Mutations in a nanobody designed against a bacterial HicB family antitoxin

Target, a HicB family antitoxin of a type II toxin-antitoxin system: MKNSSSSKYEIIIYWDNQDNIFVAEVPDLPGCSAHGKTQVAAVQNVNDAVELWLETAHKFGDEIPQPRRHQLAA

Starting nanobody (VHH): QVQLQESGGGLVQAGGSLRLSCAASGSISSIIAIGWYRQAPGKQRELLASITRGGGAIYADSVKDRFTISRDNAKNTVYLQINSLKPEDTAVYYCNSLNRTPSGGTEDYWGQGTQVTVSS

In silico complex, binder last:
């Protein structure tokens, strides 16, 4: 299990009825997404995408958004 | 060492589509992600999309509605589907491999590029 900075970004997981697959997206990182046949797979794949997003942004000198705290009511 | 072989570029009319392919060989076990960039004359090279071994993807905002990256792990090949092409998409398209080094850092490998030309 990776405890890198990639694990601190909020992940939204939802079911896509057209493709019959779970989709994971990272709202704070535009264009960062993954999918999986299970929720666990989607999370694993999107964590790898977050690390890639951050590495790519660093390489090109792009601003890296701060992770937000989850804002939904408990 | 990773070798990248691009294919699928060419001339296409505006509104058309192309599928670019990037076949990877060599030290493929160290690859973190394979991606596509492009560079038009007089412009900076820009990231279009990149995909991890497990299928996680990142996209530039400018293309995420028109471009789709995918991966065939059995063939060690990454595809970029480029739809609804416009003349401003004319560029050399480069495949890139991001690799983990033994020291824990990263390094890039680049293909030779494939020309995409979009005519009106």
């Amino acid at each position: 299990m990776k405890n890198s900075s990639s694990s601190k970004y909020e992940i939204i997981i939802y079911w896509d009825n057209q493709d019959n697959i779970f989709v994971a997206e990272v709202p704070d990182l535009p264009g960062c997404s993954a999918h999986g046949k299970t929720q666990v797979a989607a999370v694993q794949n999107v964590n790898d995408a977050v690390e890639l997003w951050l590495e790519t942004a660093h390489k090109f000198g792009d601003e890296i958004p701060q992770p937000r705290r989850h804002q939904l009511a408990a | 060492q990773v070798q990248l072989q691009e294919s699928g570029g060419g001339l296409v009319q505006a509104g058309g589509s192309l599928r670019l392919s990037c076949a990877a060989s060599g030290s493929i076990s160290s690859i973190i992600a394979i991606g596509w960039y492009r560079q038009a004359p007089g412009k900076q090279r820009e990231l279009l999309a990149s995909i991890t071994r497990g299928g996680g993807a990142i996209y530039a905002d400018s293309v995420k509605d028109r471009f789709t990256i995918s991966r065939d792990n059995a063939k060690n090949t990454v595809y970029l589907q480029i739809n609804s092409l416009k003349p401003e998409d004319t560029a050399v398209y480069y495949c890139n491999s991001l690799n983990r080094t033994p020291s824990g850092g990263t390094e890039d490998y680049w293909g030779q590029g494939t020309q995409v030309t979009v005519s009106s």

The site comprises a helical face of the target (N45, D48, A49, E51, L52, W53, E55, T56, K59 and F60), a strand (C32 to H35) and the loop residues P30 and G31. Numbering is sequential along each chain, not by an antibody scheme. All structures and binding effects are computed, not measured, and may be mistaken.

In the starting design, which is the first running best, CDR2 hydrogen-bonds through its backbone to target G31, S33 and N45. Binder A33, S50, T52 and I58 surround target L52, while framework Y37 and L47 rest on target F60 and T56, respectively. In CDR3, T106 hydrogen-bonds to target E55 and D108 pairs with target K59. Below, residues belong to the binder unless marked as the target's.

1. The first mutant carries I28T, R53K, Y59D and T106Y, and is predicted to bind the target much more strongly than the starting design. Y106 gives up the threonine's hydrogen bond to target E55 for one to target E51, and its ring lies against both glutamates. L98 now touches target E55, and R100 forms a salt bridge with target E51. D59 keeps the backbone bond to target G31, while positions 28 and 53 make no lasting contact. The wider CDR3 interface probably accounts for the gain, though no mutation is isolated. All four are carried forward.

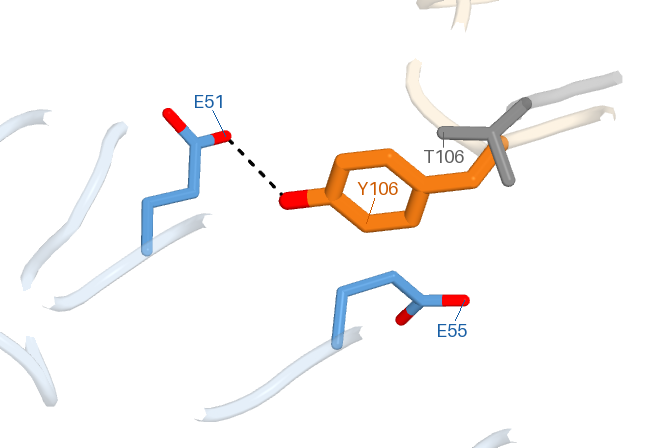
T106Y beside target E51 and E55, with the old side chain gray, the new one orange and target residues blue. Here and below, any dashes link polar atoms that lie close in one sampled model; a bond that most other predictions lack is treated as absent in the text.

2. Together, I32M and G56S are predicted to compromise affinity severely, and the mutant cannot be placed reliably on the target. In the running best, I32 of CDR1 grazes target E51, and G56 of CDR2 sits near target S33, A34, N45 and A49. Even a serine side chain may crowd that spot between strand and helix. Neither mutation is kept.

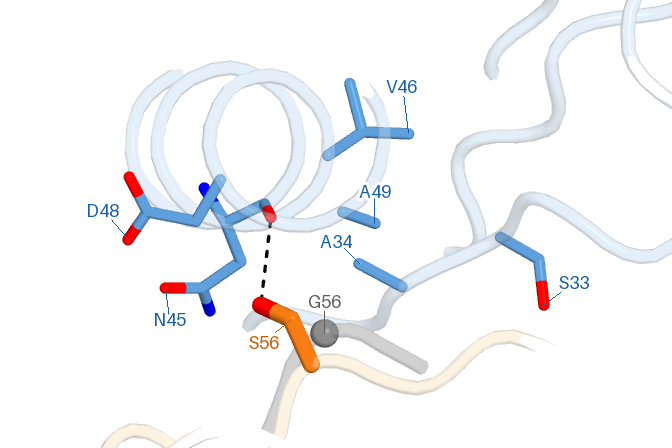
G56S with target S33, A34, N45 and A49.

3. The A33G, K53Y, L98Y and S103G mutant is expected to bind far less avidly than the running best. Its position on the target is uncertain. A33G removes a methyl group that lay against target L52, and L98Y puts a large ring where leucine met target E55. These are likelier causes than the changes at 53 and 103, which had no persistent contacts. The set is dropped.

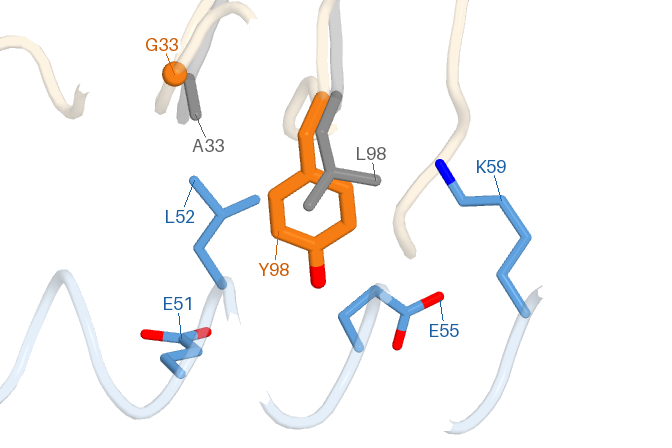
L98Y and A33G with target E51, L52, E55 and K59.

4. With S50R and D59A, the modelled binding is much weaker than that of the running best. No dependable complex emerges. S50 lay against target L52, where a long, charged arginine is plausibly a poor fit. D59 bonded to target G31 through its backbone, which alanine could in principle also do. The running best stands.

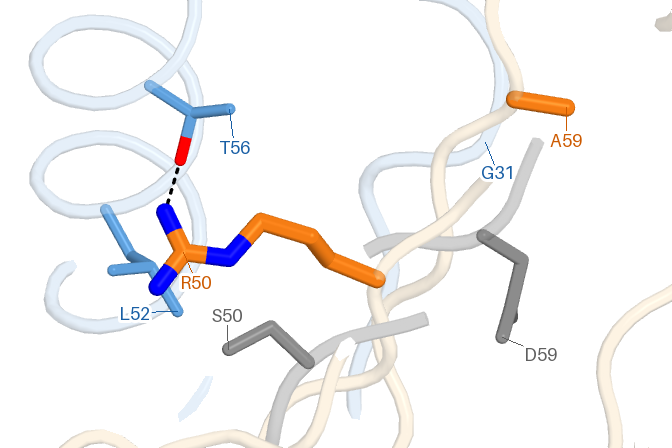
S50R and D59A with target G31, L52 and T56.

5. The mutations I32T, A33Q, T52W and D108W sharply lower predicted affinity, leaving the binding mode unresolved. The small A33 and T52 rested on target L52 and D48, respectively, and their larger replacements may not fit. Tryptophan also cannot reproduce the salt bridge from D108 to target K59. The earlier contact at 32 was marginal. None is retained.

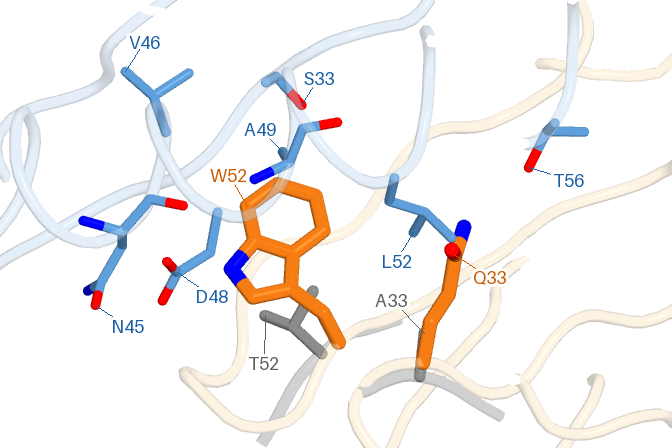
T52W and A33Q, laid onto the earlier design's pose, with target D48, A49 and L52.

6. The I32F and Y106F mutant is expected to bind more avidly than the running best. Where I32 only brushed target E51, F32 lies across target D48, E51 and L52. An aromatic ring can cover both the leucine and the nonpolar stems of the acidic residues. F106 loses the hydrogen bond to target E51 but still covers it and target E55, suggesting that the hydroxyl is dispensable. This mutant becomes the running best.

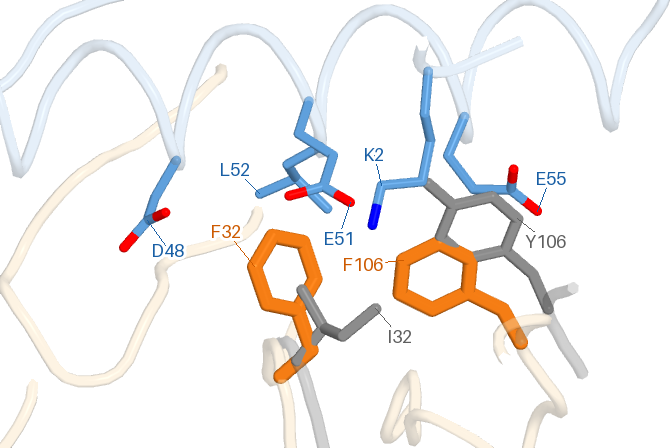
Y106F and I32F with target D48, E51, L52 and E55.

7. Combining F32Y, G56V and I58T gives much weaker predicted binding than the running best. The model finds no convincing placement. I58 sat against target C32, L52, W53 and T56, a largely nonpolar patch that the smaller, polar threonine would fill less well. Valine adds bulk at 56, and tyrosine adds a hydroxyl near the acidic target residues that F32 covered. Any of these could contribute, and all are discarded.

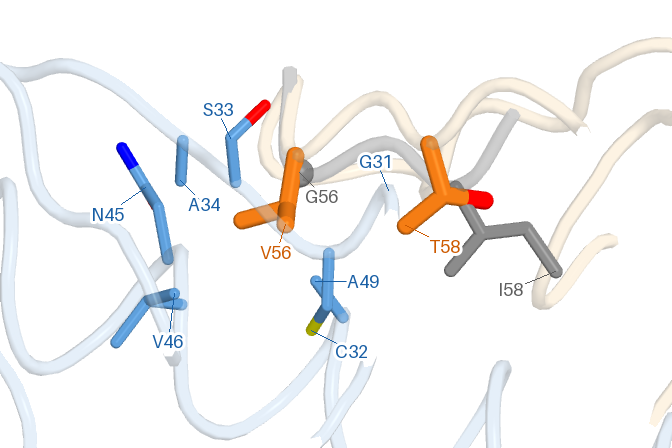
I58T and G56V, laid onto the earlier design's pose, with target C32, S33, A34, N45 and A49.

8. The G55E, D59S, R100I and D108E mutations greatly compromise computed affinity. The new glutamate at 55 hydrogen-bonds to target H35, which the glycine only skimmed. S59 keeps the backbone bond to target G31, and E108 keeps the salt bridge to target K59. I100, however, loses the arginine's salt bridge to target E51 and makes no stable contact. That is the most visible cost, although replacing a loop glycine may also strain CDR2. The running best is unchanged.

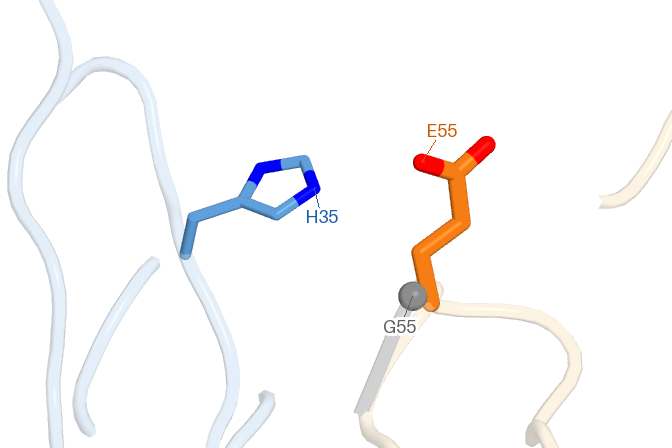
G55E with target H35.

9. The D59T, N96R and L98V mutant is predicted to bind more avidly than the running best. N96 only grazed target K59, whereas R96 forms a salt bridge with target E55, despite lying near the like charge of that lysine. V98 settles against target E55, which the leucine touched only lightly in the running best, and T59 preserves the backbone bond to target G31. Framework W110 gains contact with target F60, while S50 eases off target L52. Better charge pairing and CDR3 packing may both help. All three mutations are carried forward.

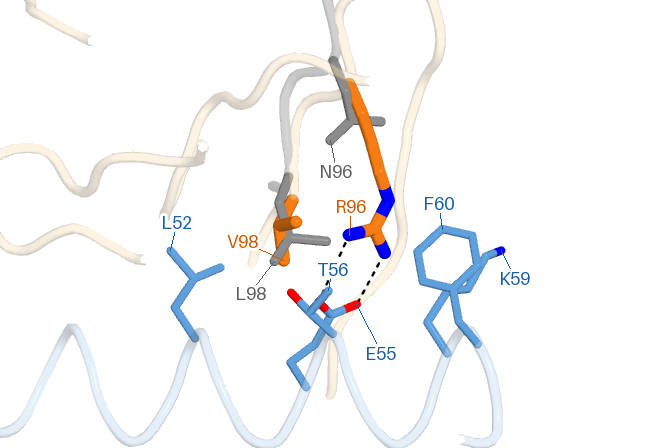
N96R and L98V with target L52, E55, K59 and F60.

10. With F32V and G56N, the mutant appears in the prediction to bind far less strongly than the running best. It has no well-defined position. Valine is probably too short to span target D48, E51 and L52 as F32 did, and asparagine introduces a side chain where G56 approached the target strand and helix. Both are rejected.

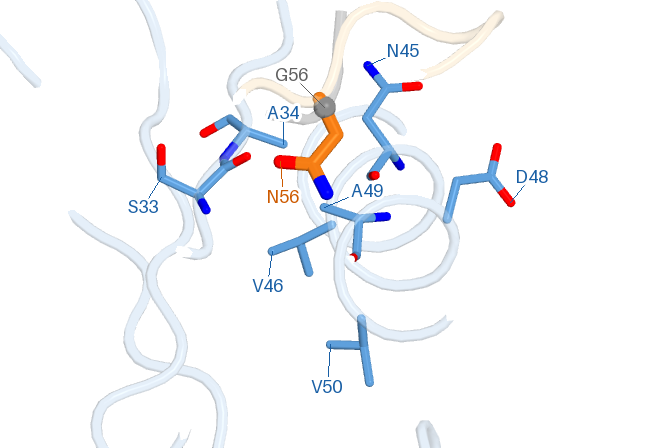
G56N, laid onto the earlier design's pose, with target S33, A34, N45 and A49.

11. G56V, I58W and V98Y together cause a large fall in predicted affinity. The complex cannot be modelled with assurance. Each mutation enlarges a residue already at the interface: G56 near target A34 and A49, I58 against target C32 and W53, and V98 against target E55. Overcrowding is a reasonable inference, and the running best remains.

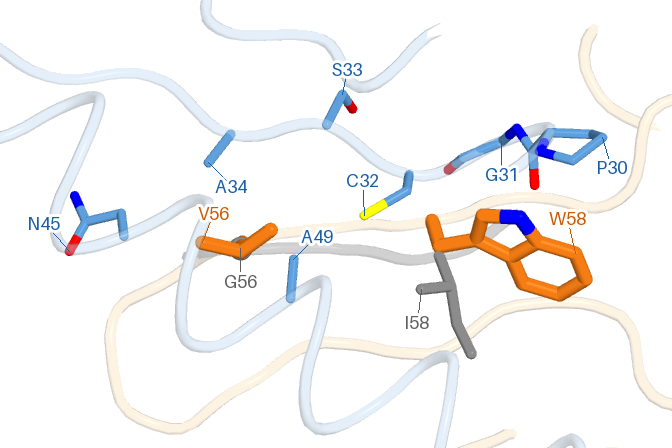
I58W and G56V, laid onto the earlier design's pose, with target G31, C32, S33, A34 and A49.

12. The G56V, A57L, I58S and R100Y mutant is expected to bind much less avidly than the running best. Its orientation is undetermined. Three consecutive CDR2 residues change, around the backbone bond from A57 to target S33. Serine offers little to the nonpolar patch that held I58, and tyrosine lacks the charge that paired R100 with target E51. The effects cannot be separated, and none of the mutations is kept.

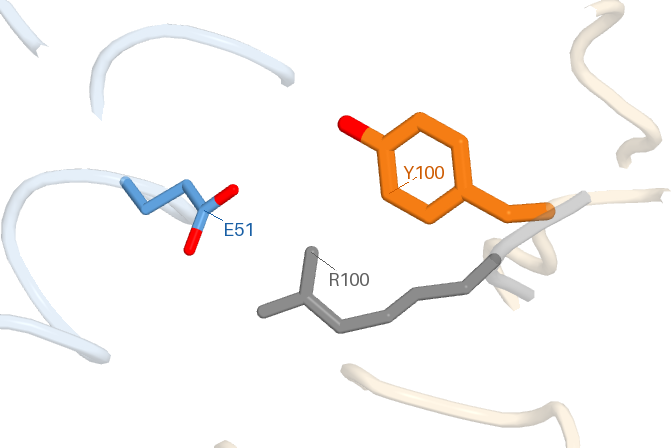
R100Y, laid onto the earlier design's pose, with target E51.

13. For F32L, T59S, R96Q and V98A, the computed binding is far weaker than for the running best. L32 still meets target E51 and L52 but no longer reaches target D48. Q96 forfeits the salt bridge to target E55, and A98 falls away from the same residue. T52 also loses target L52, and W110 loses target F60. The backbone bond from 59 to target G31 survives, so the cost probably comes from thinner side-chain contacts along the helix. The mutant is set aside.

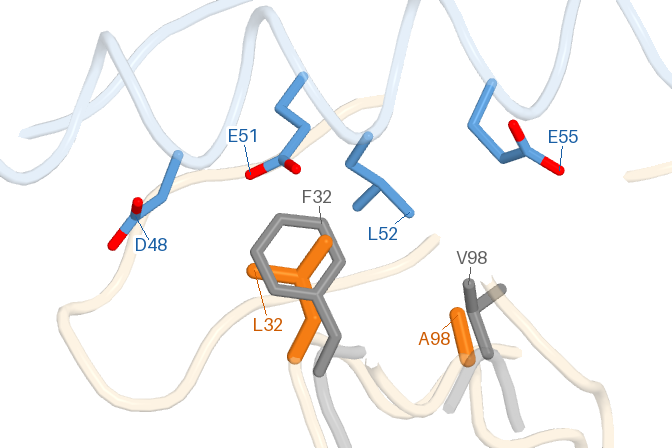
F32L and V98A with target D48, E51, L52 and E55.

14. The S50F, A57Y and V98G mutations are predicted to reduce affinity greatly. F50 presses on target L52, which serine hardly touched. Y57 keeps its backbone bond to target S33, lies along target S33 to H35 and hydrogen-bonds to the histidine. But G98 loses target E55, and contacts also lapse between I58 and target T56, F106 and target E51, and W110 and target F60. The new rings apparently do not make up for looser packing elsewhere, and may contribute to it. The running best is retained.

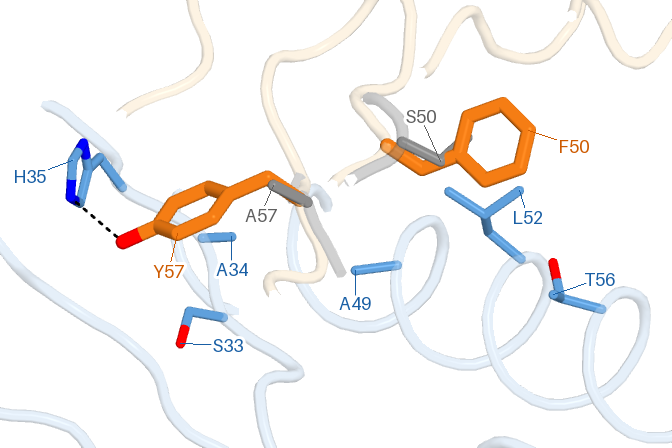
A57Y and S50F with target S33, A34, H35 and L52.

15. The S50R, G54D and A57W mutant is modelled to bind far less avidly than the running best. No trustworthy pose results. As in mutant 4, arginine replaces a small residue beside target L52. G54 and A57 made backbone bonds to target N45 and S33, respectively, and the substitutions may disturb the loop shape that presents them. All three are dropped.

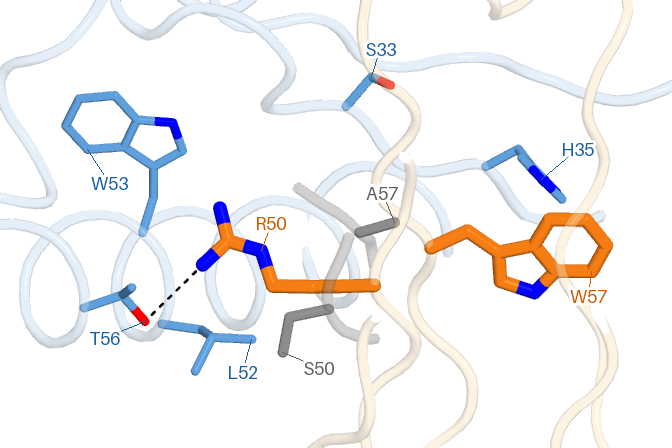
A57W and S50R with target S33, H35, L52 and W53.

16. With G56R, R96Y and F106K, predicted binding is much weaker than that of the running best, and the docking is ambiguous. Arginine is probably too large for the space around G56. Y96 cannot form the salt bridge to target E55, and K106, although complementary in charge to target E51 and E55, lacks the flat ring that covered them. The running best does not change.

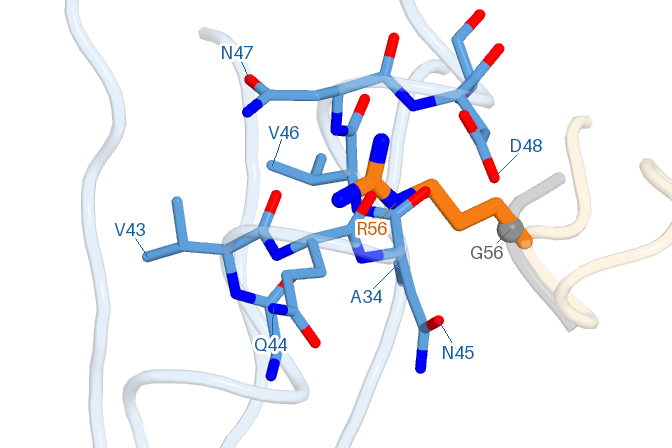
G56R, laid onto the earlier design's pose, with target A34, N45, V46, D48 and A49.

17. The mutations I51N, A57Q, R96W and V98A severely compromise modelled affinity. W96 touches target L52 but gives up the salt bridge to target E55, which A98 also fails to reach. Q57 maintains the backbone bond to target S33, and N51 loses a faint contact with target L52. I58 withdraws from target C32 and T56, and W110 from target F60. As in mutant 13, changing both 96 and 98 seems to loosen the wider interface. None is carried forward.

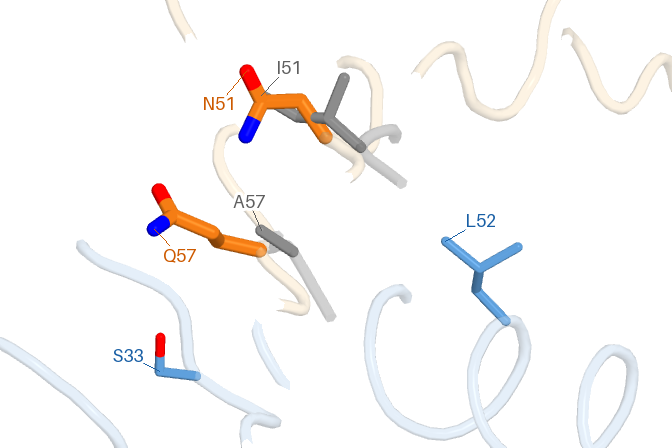
A57Q and I51N with target S33 and L52.

18. The T52I, G54E, A57N and R96T mutant is expected to bind far less avidly than the running best. The model does not settle on a complex. Isoleucine is bulkier than the threonine that rested on target D48 and L52, and changing G54 and A57 may upset their backbone bonds to target N45 and S33. Threonine at 96 also removes the charge partner of target E55. These mutations are not adopted.

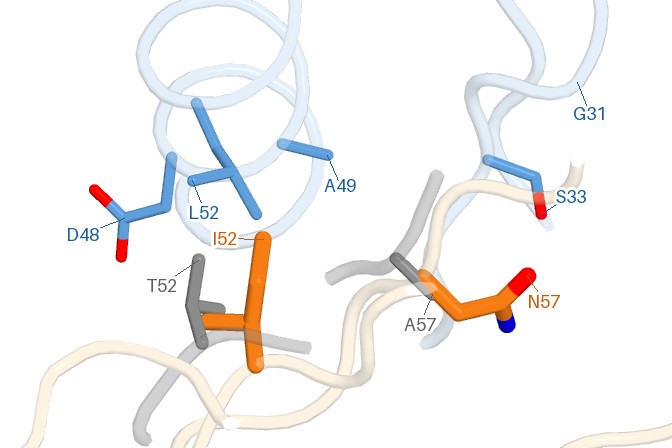
T52I and A57N with target S33, D48, A49 and L52.

The best design overall is mutant 9, which differs from the start by I28T, I32F, R53K, Y59T, N96R, L98V and T106F. Its interface is modelled with confidence, and it is predicted to bind far more strongly than the starting nanobody.

Final sequence: QVQLQESGGGLVQAGGSLRLSCAASGSTSSIFAIGWYRQAPGKQRELLASITKGGGAITADSVKDRFTISRDNAKNTVYLQINSLKPEDTAVYYCRSVNRTPSGGFEDYWGQGTQVTVSS

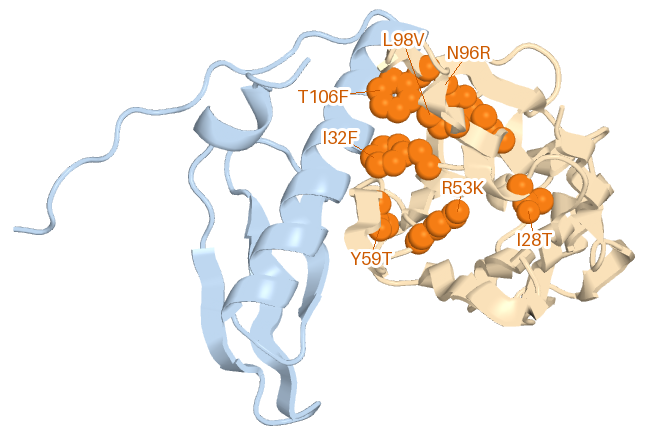
The whole final complex, with the target pale blue, the binder pale orange and the side chains that differ from the start as orange spheres.

On the target helix, the predictions favor nonpolar packing bordered by complementary charges. Phenylalanine at 32 covers target D48, E51 and L52, and an aromatic ring at 106 covers target E51 and E55. A33 and T52 fit against target L52, I58 fills the patch around target C32 and W53, and Y37 and W110 meet target F60. Arginines at 96 and 100 pair with target E55 and E51, respectively, and D108 pairs with target K59. Position 98 appears to need a medium-sized aliphatic residue such as valine.

In CDR2, the predictions favor preserving the backbone bonds from 54, 57 and 59 to target N45, S33 and G31. The bond at 59 persists with several different side chains. They disfavor any side chain tried at 56, replacement of G54 or I58, bulk at 33, 50 and 52, tyrosine or very small residues at 98, and loss of the CDR3 salt bridges. Because every mutant carries several mutations, these preferences are inferred from combinations and are not established for any single position.